The binder covers a mostly helical surface of YbgF, a Tol-Pal system protein from Hyphomicrobiales. Leucine, phenylalanine and methionine side chains give this surface a nonpolar character, interrupted by polar groups and by charges of both signs. The binder is a nanobody, and it meets the site with all three of its CDR loops.

Target sequence: MATLPPGGGPKDQYDLGYGYVLRKDYPLAEQTFRDFLRRYPGDRLALDAQYWLGESLFLQKNFREAADAFLVLTQKAGTNPKGADAFLRLGQSLAALNQKDMACASFAQVGARYPRASVNVKQAVEREQKRVHCL

Starting nanobody: EVQLVESGGGLVQPGGSLRLSCAASGFDFDLFYMSWVRQAPGKGLEWVATINPDGGKTDYVDSVKGRFTISRDNAKKSLYLQMNSLRAEDTAVYYCARHLLKNDPSDYRGQGTLVTVSS

The predicted pose of the binder on its target:
Amino acid sequence: MATLPPGGGPKDQYDLGYGYVLRKDYPLAEQTFRDFLRRYPGDRLALDAQYWLGESLFLQKNFREAADAFLVLTQKAGTNPKGADAFLRLGQSLAALNQKDMACASFAQVGARYPRASVNVKQAVEREQKRVHCL
Amino acid sequence: EVQLVESGGGLVQPGGSLRLSCAASGFDFDLFYMSWVRQAPGKGLEWVATINPDGGKTDYVDSVKGRFTISRDNAKKSLYLQMNSLRAEDTAVYYCARHLLKNDPSDYRGQGTLVTVSS
Repeated sequence: MATLPPGGGPKDQYDLGYGYVLRKDYPLAEQTFRDFLRRYPGDRLALDAQYWLGESLFLQKNFREAADAFLVLTQKAGTNPKGADAFLRLGQSLAALNQKDMACASFAQVGARYPRASVNVKQAVEREQKRVHCL
Repeated sequence: EVQLVESGGGLVQPGGSLRLSCAASGFDFDLFYMSWVRQAPGKGLEWVATINPDGGKTDYVDSVKGRFTISRDNAKKSLYLQMNSLRAEDTAVYYCARHLLKNDPSDYRGQGTLVTVSS
């Protein structure tokens, strides 16, 4: 396991992890965001860090752990718009695990709980619902 | 905090009926497969019934088919088990259980409600 350098605070740790995402080093991104969430669980960037943890796992095709990470985000987001993104990615992770009924339930939460979600997120939900055959 | 609270257990004669309820909180109830499991005195856990997230698909252990009905009300975040034609062998503590994935073991189980079927 790679040793992560000491961060200069929550923002520096977050920027390090995001840098790994941009370089497509998803294992190091994952590790860096896990460390962020352990060190700074109440920080204002914690929801963003949780999202990138899930995304890093998703891009590694580790869909079980991605689903776990996005589920945590849906539980913590409340009314924060990241909840819509979390339900979309949770649904995609569940679909990749052949969990159609759960994937469709997750996609439906975007419309039910986040009516003000961005057009991009709403359109992605519609495409995923069609792809998975939720109707 | 995930909570599952079962109720509705009690003493009933053979052939009688009971309806069990499970109140769920602390999670997005309508995402999950839910099940009832039971434990007879001195025995291990036995799966009884499972229901999918929207309630449209159910499955039962053979010994209860035709007698028990699992249902859910997602608006009330509640799971139910209607038990008819009860037999002595149905005596058990009944637990409400949540599943992370369809075929996973449950990741959370409530405290249970006791059903006793005896003359």

All structures and effects on binding described here are computed, and none has been tested by experiment. Residues are numbered sequentially along each chain, without an antibody numbering scheme.

At the start, the nanobody's CDR1 lies across target residues L71, F87, A105, S106, Q109 and R113. Its Y33 joins CDR2 around the target's D101 and M102, while CDR3 reaches the target's R64, L97 and Q99. Each candidate is made from, and compared with, the best design so far, called the parent.

## Candidate 1: D28W

The predicted affinity of the D28W variant, set against the starting design, comes out ahead. In CDR1, the original aspartate touches the target's F87 and forms a salt bridge with R113. Tryptophan gives up the charge pair but still lies against both residues, and it extends to the target's T74 and Q75, forming a hydrogen bond with T74. The broad indole ring, which combines a nonpolar face with an NH donor, appears to more than repay the lost salt bridge. D28W is carried forward.

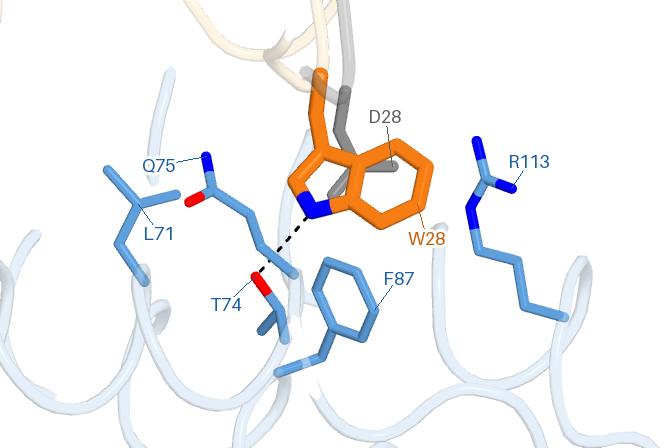
D28W, with the old side chain in gray, the new one in orange, and target residues L71, T74, Q75, F87 and R113 in blue. These views use one predicted model apiece and draw its polar contacts as dashes; the discussion ignores those that don't recur across predictions.

## Candidate 2: D104W

If the binder is given D104W, it is expected to bind the target far worse. D104 in CDR3 pairs with the target's R64, whereas tryptophan finds no lasting partner. The salt bridge is the visible loss, but the contacts cannot separate its value from the cost of fitting a bulky ring into the loop. The parent keeps D104.

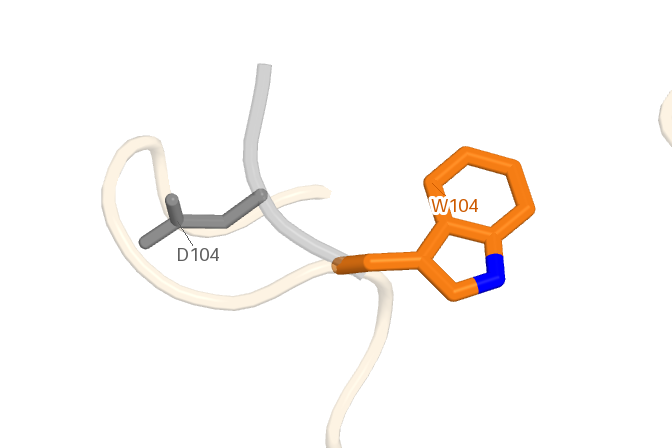
D104W, with the old binder laid onto the new pose and no target residue near enough to be drawn.

## Candidate 3: W28I

With W28I, predicted binding worsens sharply. The parent's tryptophan spans the target's T74, Q75, F87 and R113, but the isoleucine variant cannot be placed reliably on the target. A short, branched side chain has neither the reach nor the hydrogen-bond donor of indole, which suggests that nonpolar character alone is insufficient here. W28 stays.

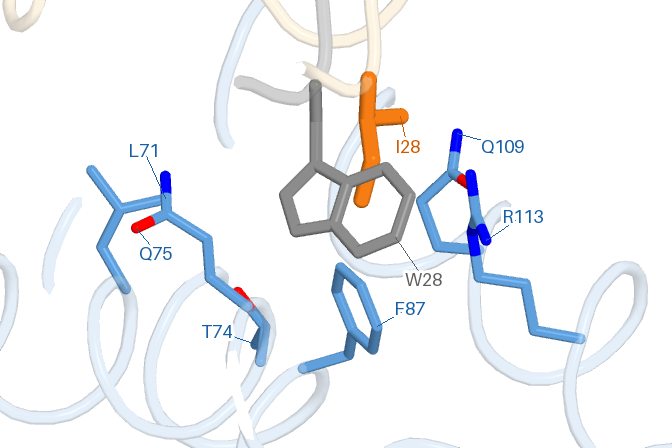
W28I beside target residues L71, T74, Q75, F87, Q109 and R113.

## Candidate 4: W28I/N103D

The W28I/N103D variant is predicted to associate with the target far less readily than the parent. N103 in CDR3 has no stable target contact to begin with, and the double variant has no well-defined binding position. Since W28I alone is already very costly, the result shows only that the added aspartate does not rescue it. Neither edit is kept.

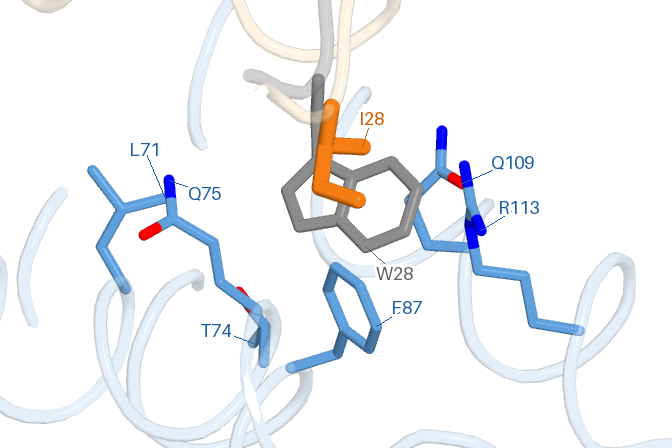
The W28I edit of this pair, with target residues L71, T74, Q75, F87, Q109 and R113.

## Candidate 5: W28E

The W28E substitution reduces modelled affinity for the target. Glutamate behaves much like the starting aspartate, touching the target's F87 and pairing with R113, while the contacts with T74 and Q75 disappear. Both acids rank below tryptophan, so wider coverage of this patch seems to be worth more than matching its charge. The parent is unchanged.

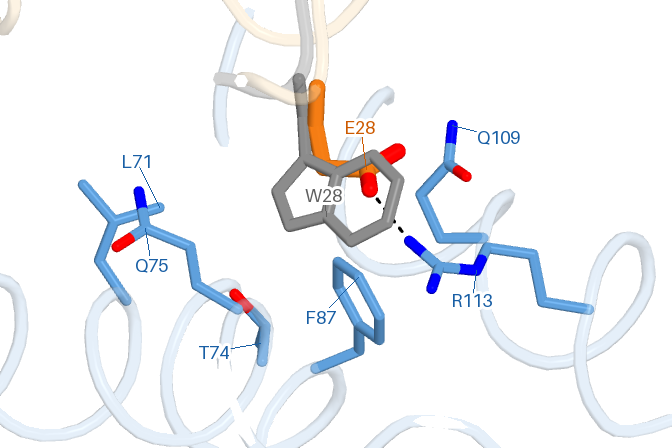
W28E among target residues L71, T74, Q75, F87, Q109 and R113.

## Candidate 6: W28E/Y33M

Set against the parent, the computed affinity of W28E/Y33M comes out far behind. The binder's Y33 normally rests against the target's D101 and M102 and hydrogen-bonds to D101, a bond that a methionine side chain cannot donate. The variant has no dependable bound arrangement. Because W28E alone retains one and loses less, the tyrosine probably matters, at least when W28 is absent. Both edits are set aside.

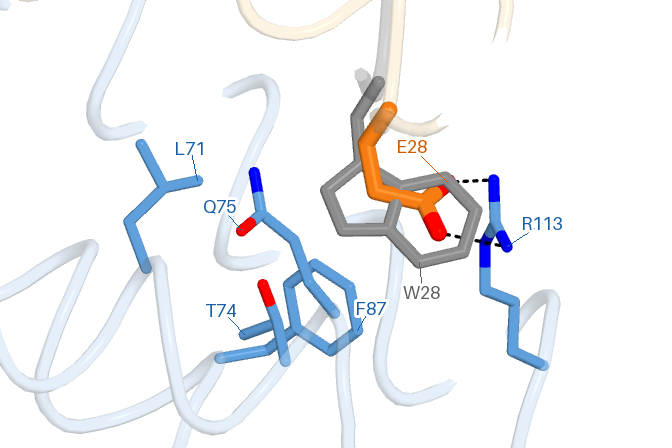
The W28E edit of this pair, with target residues L71, T74, Q75, F87 and R113.

## Candidate 7: W28D/N52S

Given W28D/N52S, the binder is predicted to bind far worse. The first edit restores the starting aspartate, and the second shortens a CDR2 side chain that hydrogen-bonds to the target's D101. The variant's placement is uncertain. Aspartate at position 28 is compatible with a defined interface in the starting design, so serine likely adds to the damage, perhaps by falling short of D101. The parent retains W28 and N52.

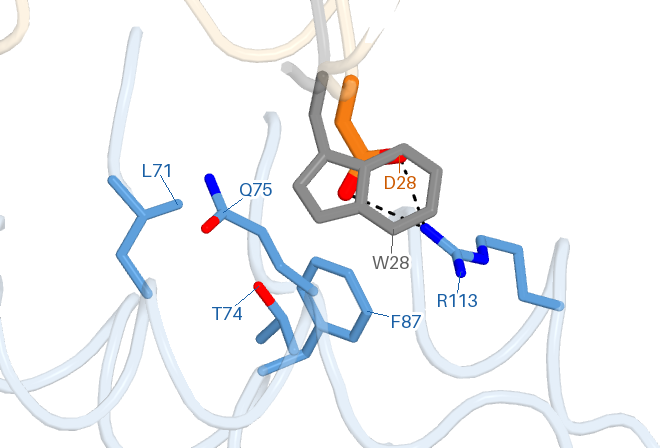
The W28D edit of this pair, with target residues L71, T74, Q75, F87 and R113.

## Candidate 8: F32M

The edit here is F32M, and modelled binding worsens greatly. F32 in CDR1 leans against the target's L71, while the methionine variant yields no trustworthy complex from which to read contacts. Both side chains are nonpolar, so the rigid, flat ring may be what counts, either against the target or as a support for the loop. F32 remains.

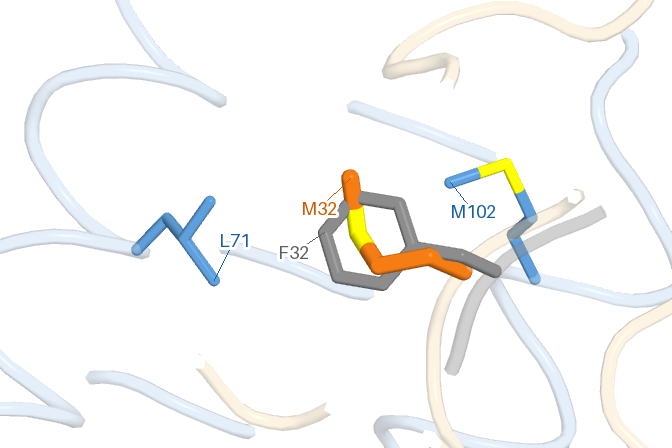
F32M near target residues L71 and M102.

## Candidate 9: L31I/D54N

The L31I/D54N variant is expected to associate with the target more readily than the parent. In CDR1, isoleucine preserves leucine's contacts with the target's A105 and S106 and adds Q109, although the binder's D30 loses its hydrogen bond to that glutamine. Position 54 in CDR2 makes no persistent target contact before or after.

Isoleucine may fit the helix surface better, and removing a negative charge from a loop that faces the target's D101 may also help. The edits are not tested separately, so neither can take the credit. Both pass into the new parent.

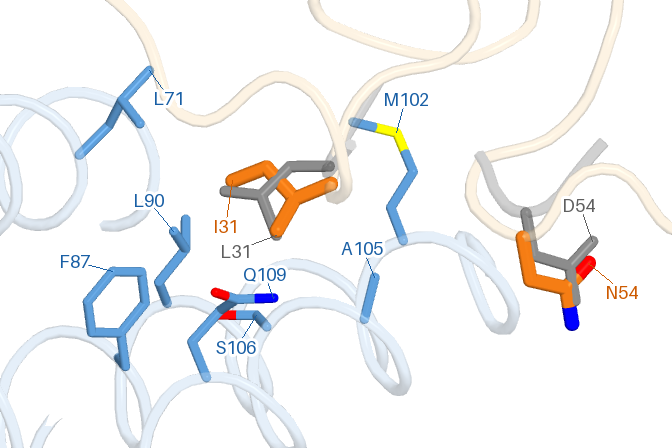
L31I/D54N with target residues L71, F87, L90, M102, A105, S106 and Q109.

## Candidate 10: D104S

The D104S substitution is about neutral with respect to predicted affinity. The salt bridge to the target's R64 disappears, and serine makes no regular contact in its place. That bridge therefore seems dispensable, and the large penalty for D104W more plausibly reflects bulk or altered loop shape, although the two edits are made in different parents. With no clear gain, D104 stays.

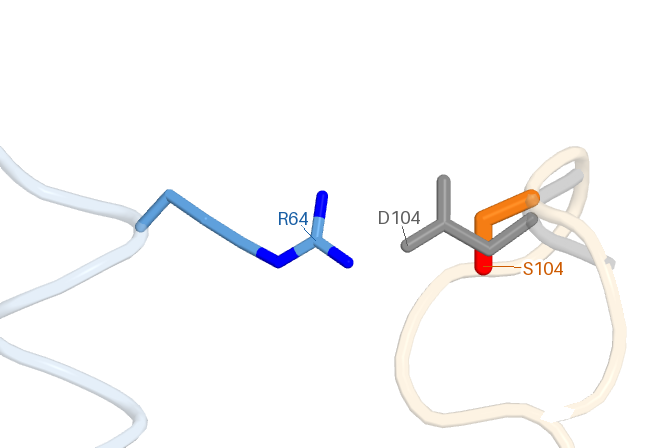
D104S and the target's R64.

## Candidate 11: L100K

The modelled affinity of the L100K variant comes out far ahead of the parent's. Leucine at this CDR3 position simply rests against the target's R64. Lysine forms a salt bridge with the target's D68, and the neighboring binder residue L101 gains contact with the target's M102. A long, flexible cation evidently reaches an acid that leucine cannot engage, and it may seat the loop better as well. L100K is carried forward.

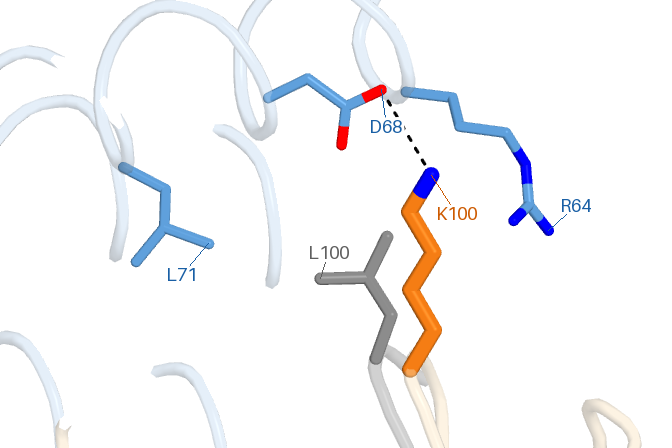
L100K with target residues R64, D68 and L71.

## Candidate 12: I31E

If the binder receives I31E, it is expected to bind far worse. In the current parent, I31 nestles among the target's F87, M102, A105, S106 and Q109. With glutamate, no convincing binding position emerges. The likely cause is the cost of stripping water from a carboxylate in a partly nonpolar site where none of these neighbors offers a positive charge. I31 is retained.

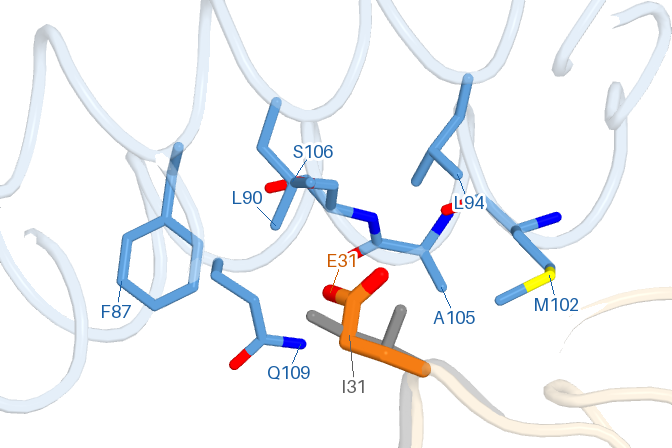
I31E laid onto the earlier design's pose, with target residues F87, L90, L94, M102, A105, S106 and Q109.

## Candidate 13: L101P

For L101P, the computed consequence is much weaker binding. Leucine in CDR3 touches the target's R64, Q99 and M102, whereas proline meets A67 and L94 instead. The losses spread beyond the edit: the binder's K100 no longer pairs with D68, the backbone of its K102 loses a hydrogen bond to Q99, and its F32 parts from M102. Proline restricts backbone geometry and probably reshapes the loop, displacing its neighbors. The parent keeps L101.

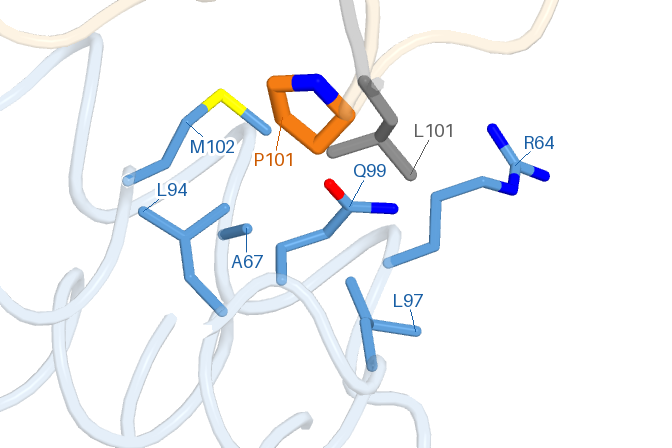
L101P among target residues R64, A67, L94, L97, Q99 and M102.

## Candidate 14: K100R

The K100R variant is predicted to associate with the target about as readily as the parent. Arginine maintains the salt bridge with the target's D68 and adds a hydrogen bond to the backbone of R64, but it also brings its positive charge close to that of R64. The extra bond and the repulsion may roughly cancel. K100 stays in place.

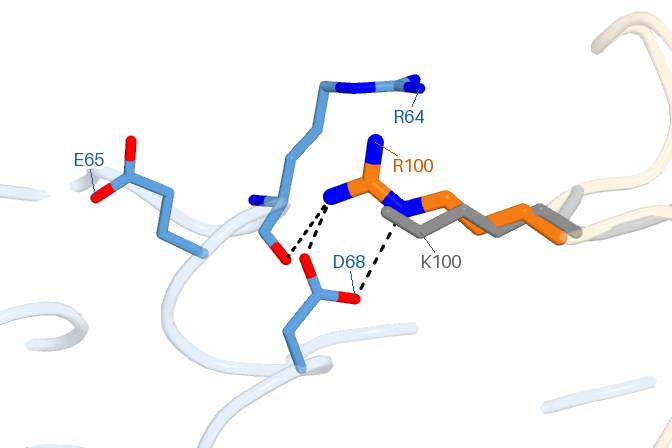
K100R beside target residues R64, E65 and D68.

## Candidate 15: K100H

The K100H substitution leaves modelled affinity essentially unchanged. Histidine replaces the salt bridge to the target's D68 with a hydrogen bond to the same residue. Lysine, arginine and histidine all engage this acid and rank alike, which suggests that a polar link to D68 matters more than a full positive charge. Lysine is again retained.

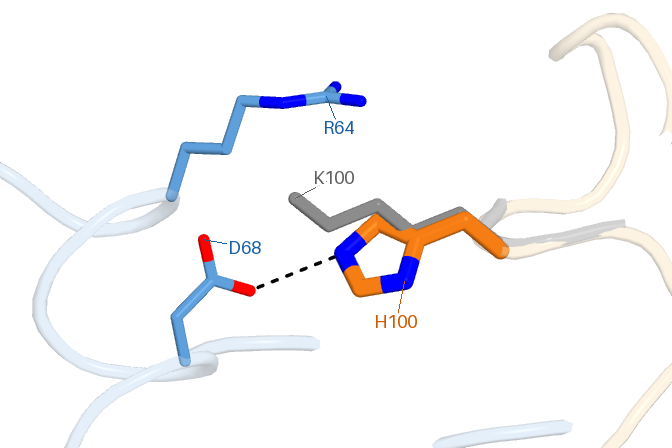
K100H with target residues R64 and D68.

## Candidate 16: W28T/P53Q

Compared with the parent, W28T/P53Q comes out far behind in predicted affinity. Threonine touches the target's F87 and Q109 but gives up T74, Q75 and R113. In CDR2, glutamine keeps proline's contact with the target's D101 and loses M102. Elsewhere, the binder's N52 loses its hydrogen bond to D101 and its L101 leaves M102, although its K100 gains close contact with the target's D68. Both edited regions lose interactions, so the penalty cannot be assigned to either edit alone. Neither is adopted.

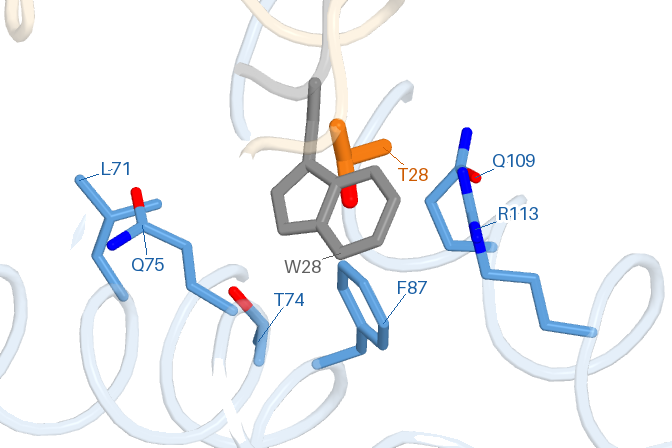
The W28T edit of this pair, with target residues L71, T74, Q75, F87, Q109 and R113.

## Candidate 17: P53R

Given P53R, the binder is expected to bind the target far worse. The compact proline fits against the target's D101 and M102, while the arginine variant cannot be positioned with confidence. A nearby acid does not guarantee a useful salt bridge: arginine may be too large for this space, or CDR2 may depend on proline for its shape. P53 remains.

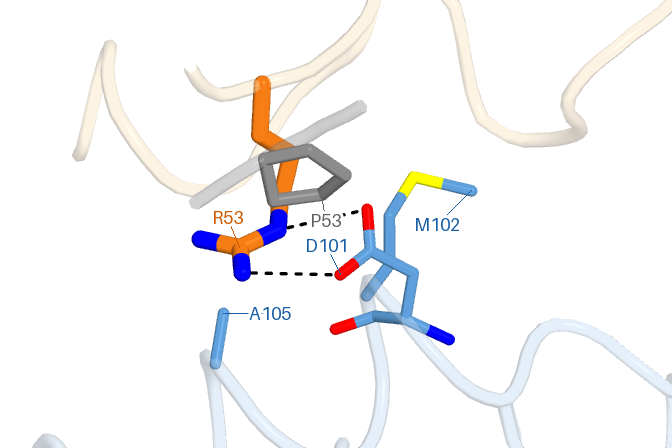
P53R near target residues D101, M102 and A105.

## The resulting design

The best design in the series is candidate 11, which carries D28W/L31I/D54N/L100K. It is predicted to bind far better than the starting nanobody, and its interface is modelled with confidence.

Final sequence: EVQLVESGGGLVQPGGSLRLSCAASGFWFDIFYMSWVRQAPGKGLEWVATINPNGGKTDYVDSVKGRFTISRDNAKKSLYLQMNSLRAEDTAVYYCARHKLKNDPSDYRGQGTLVTVSS

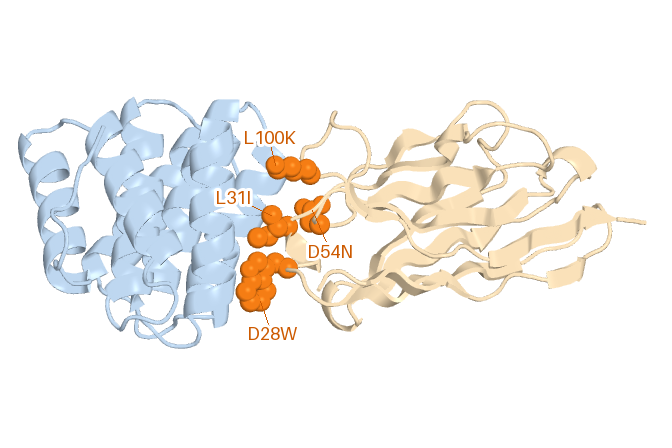
The whole final complex, with the target in pale blue, the binder in pale orange and the side chains that differ from the start as orange spheres.

In CDR1, the predictions favor tryptophan at position 28, where it covers the target's T74, Q75, F87 and R113 and supplies a hydrogen bond. They favor a branched nonpolar residue at 31, facing the target's A105 and S106, and phenylalanine at 32 against L71 and M102. Around the target's D101, they support keeping the hydrogen-bonding Y33 and N52 and the compact P53 of the binder, though the evidence for the first two comes from paired edits. The binder's K57 also pairs with D101, and its framework K77 lies near the like charge of the target's R113, but neither position is varied.

In CDR3, the predictions favor a side chain at 100 that can bond to the target's D68, with lysine, arginine and histidine serving about equally. Leucine at 101 goes with a loop shape that lets the backbone of K102 reach the target's Q99, and position 104 accepts either aspartate or serine. The changes to avoid are smaller side chains at 28, an acid at 31, methionine at 32, arginine at 53, proline at 101 and tryptophan at 104. On this surface, the predictions reward close fit in CDR1, an intact polar network around D101 and a partner for D68 more consistently than they reward salt bridges as such.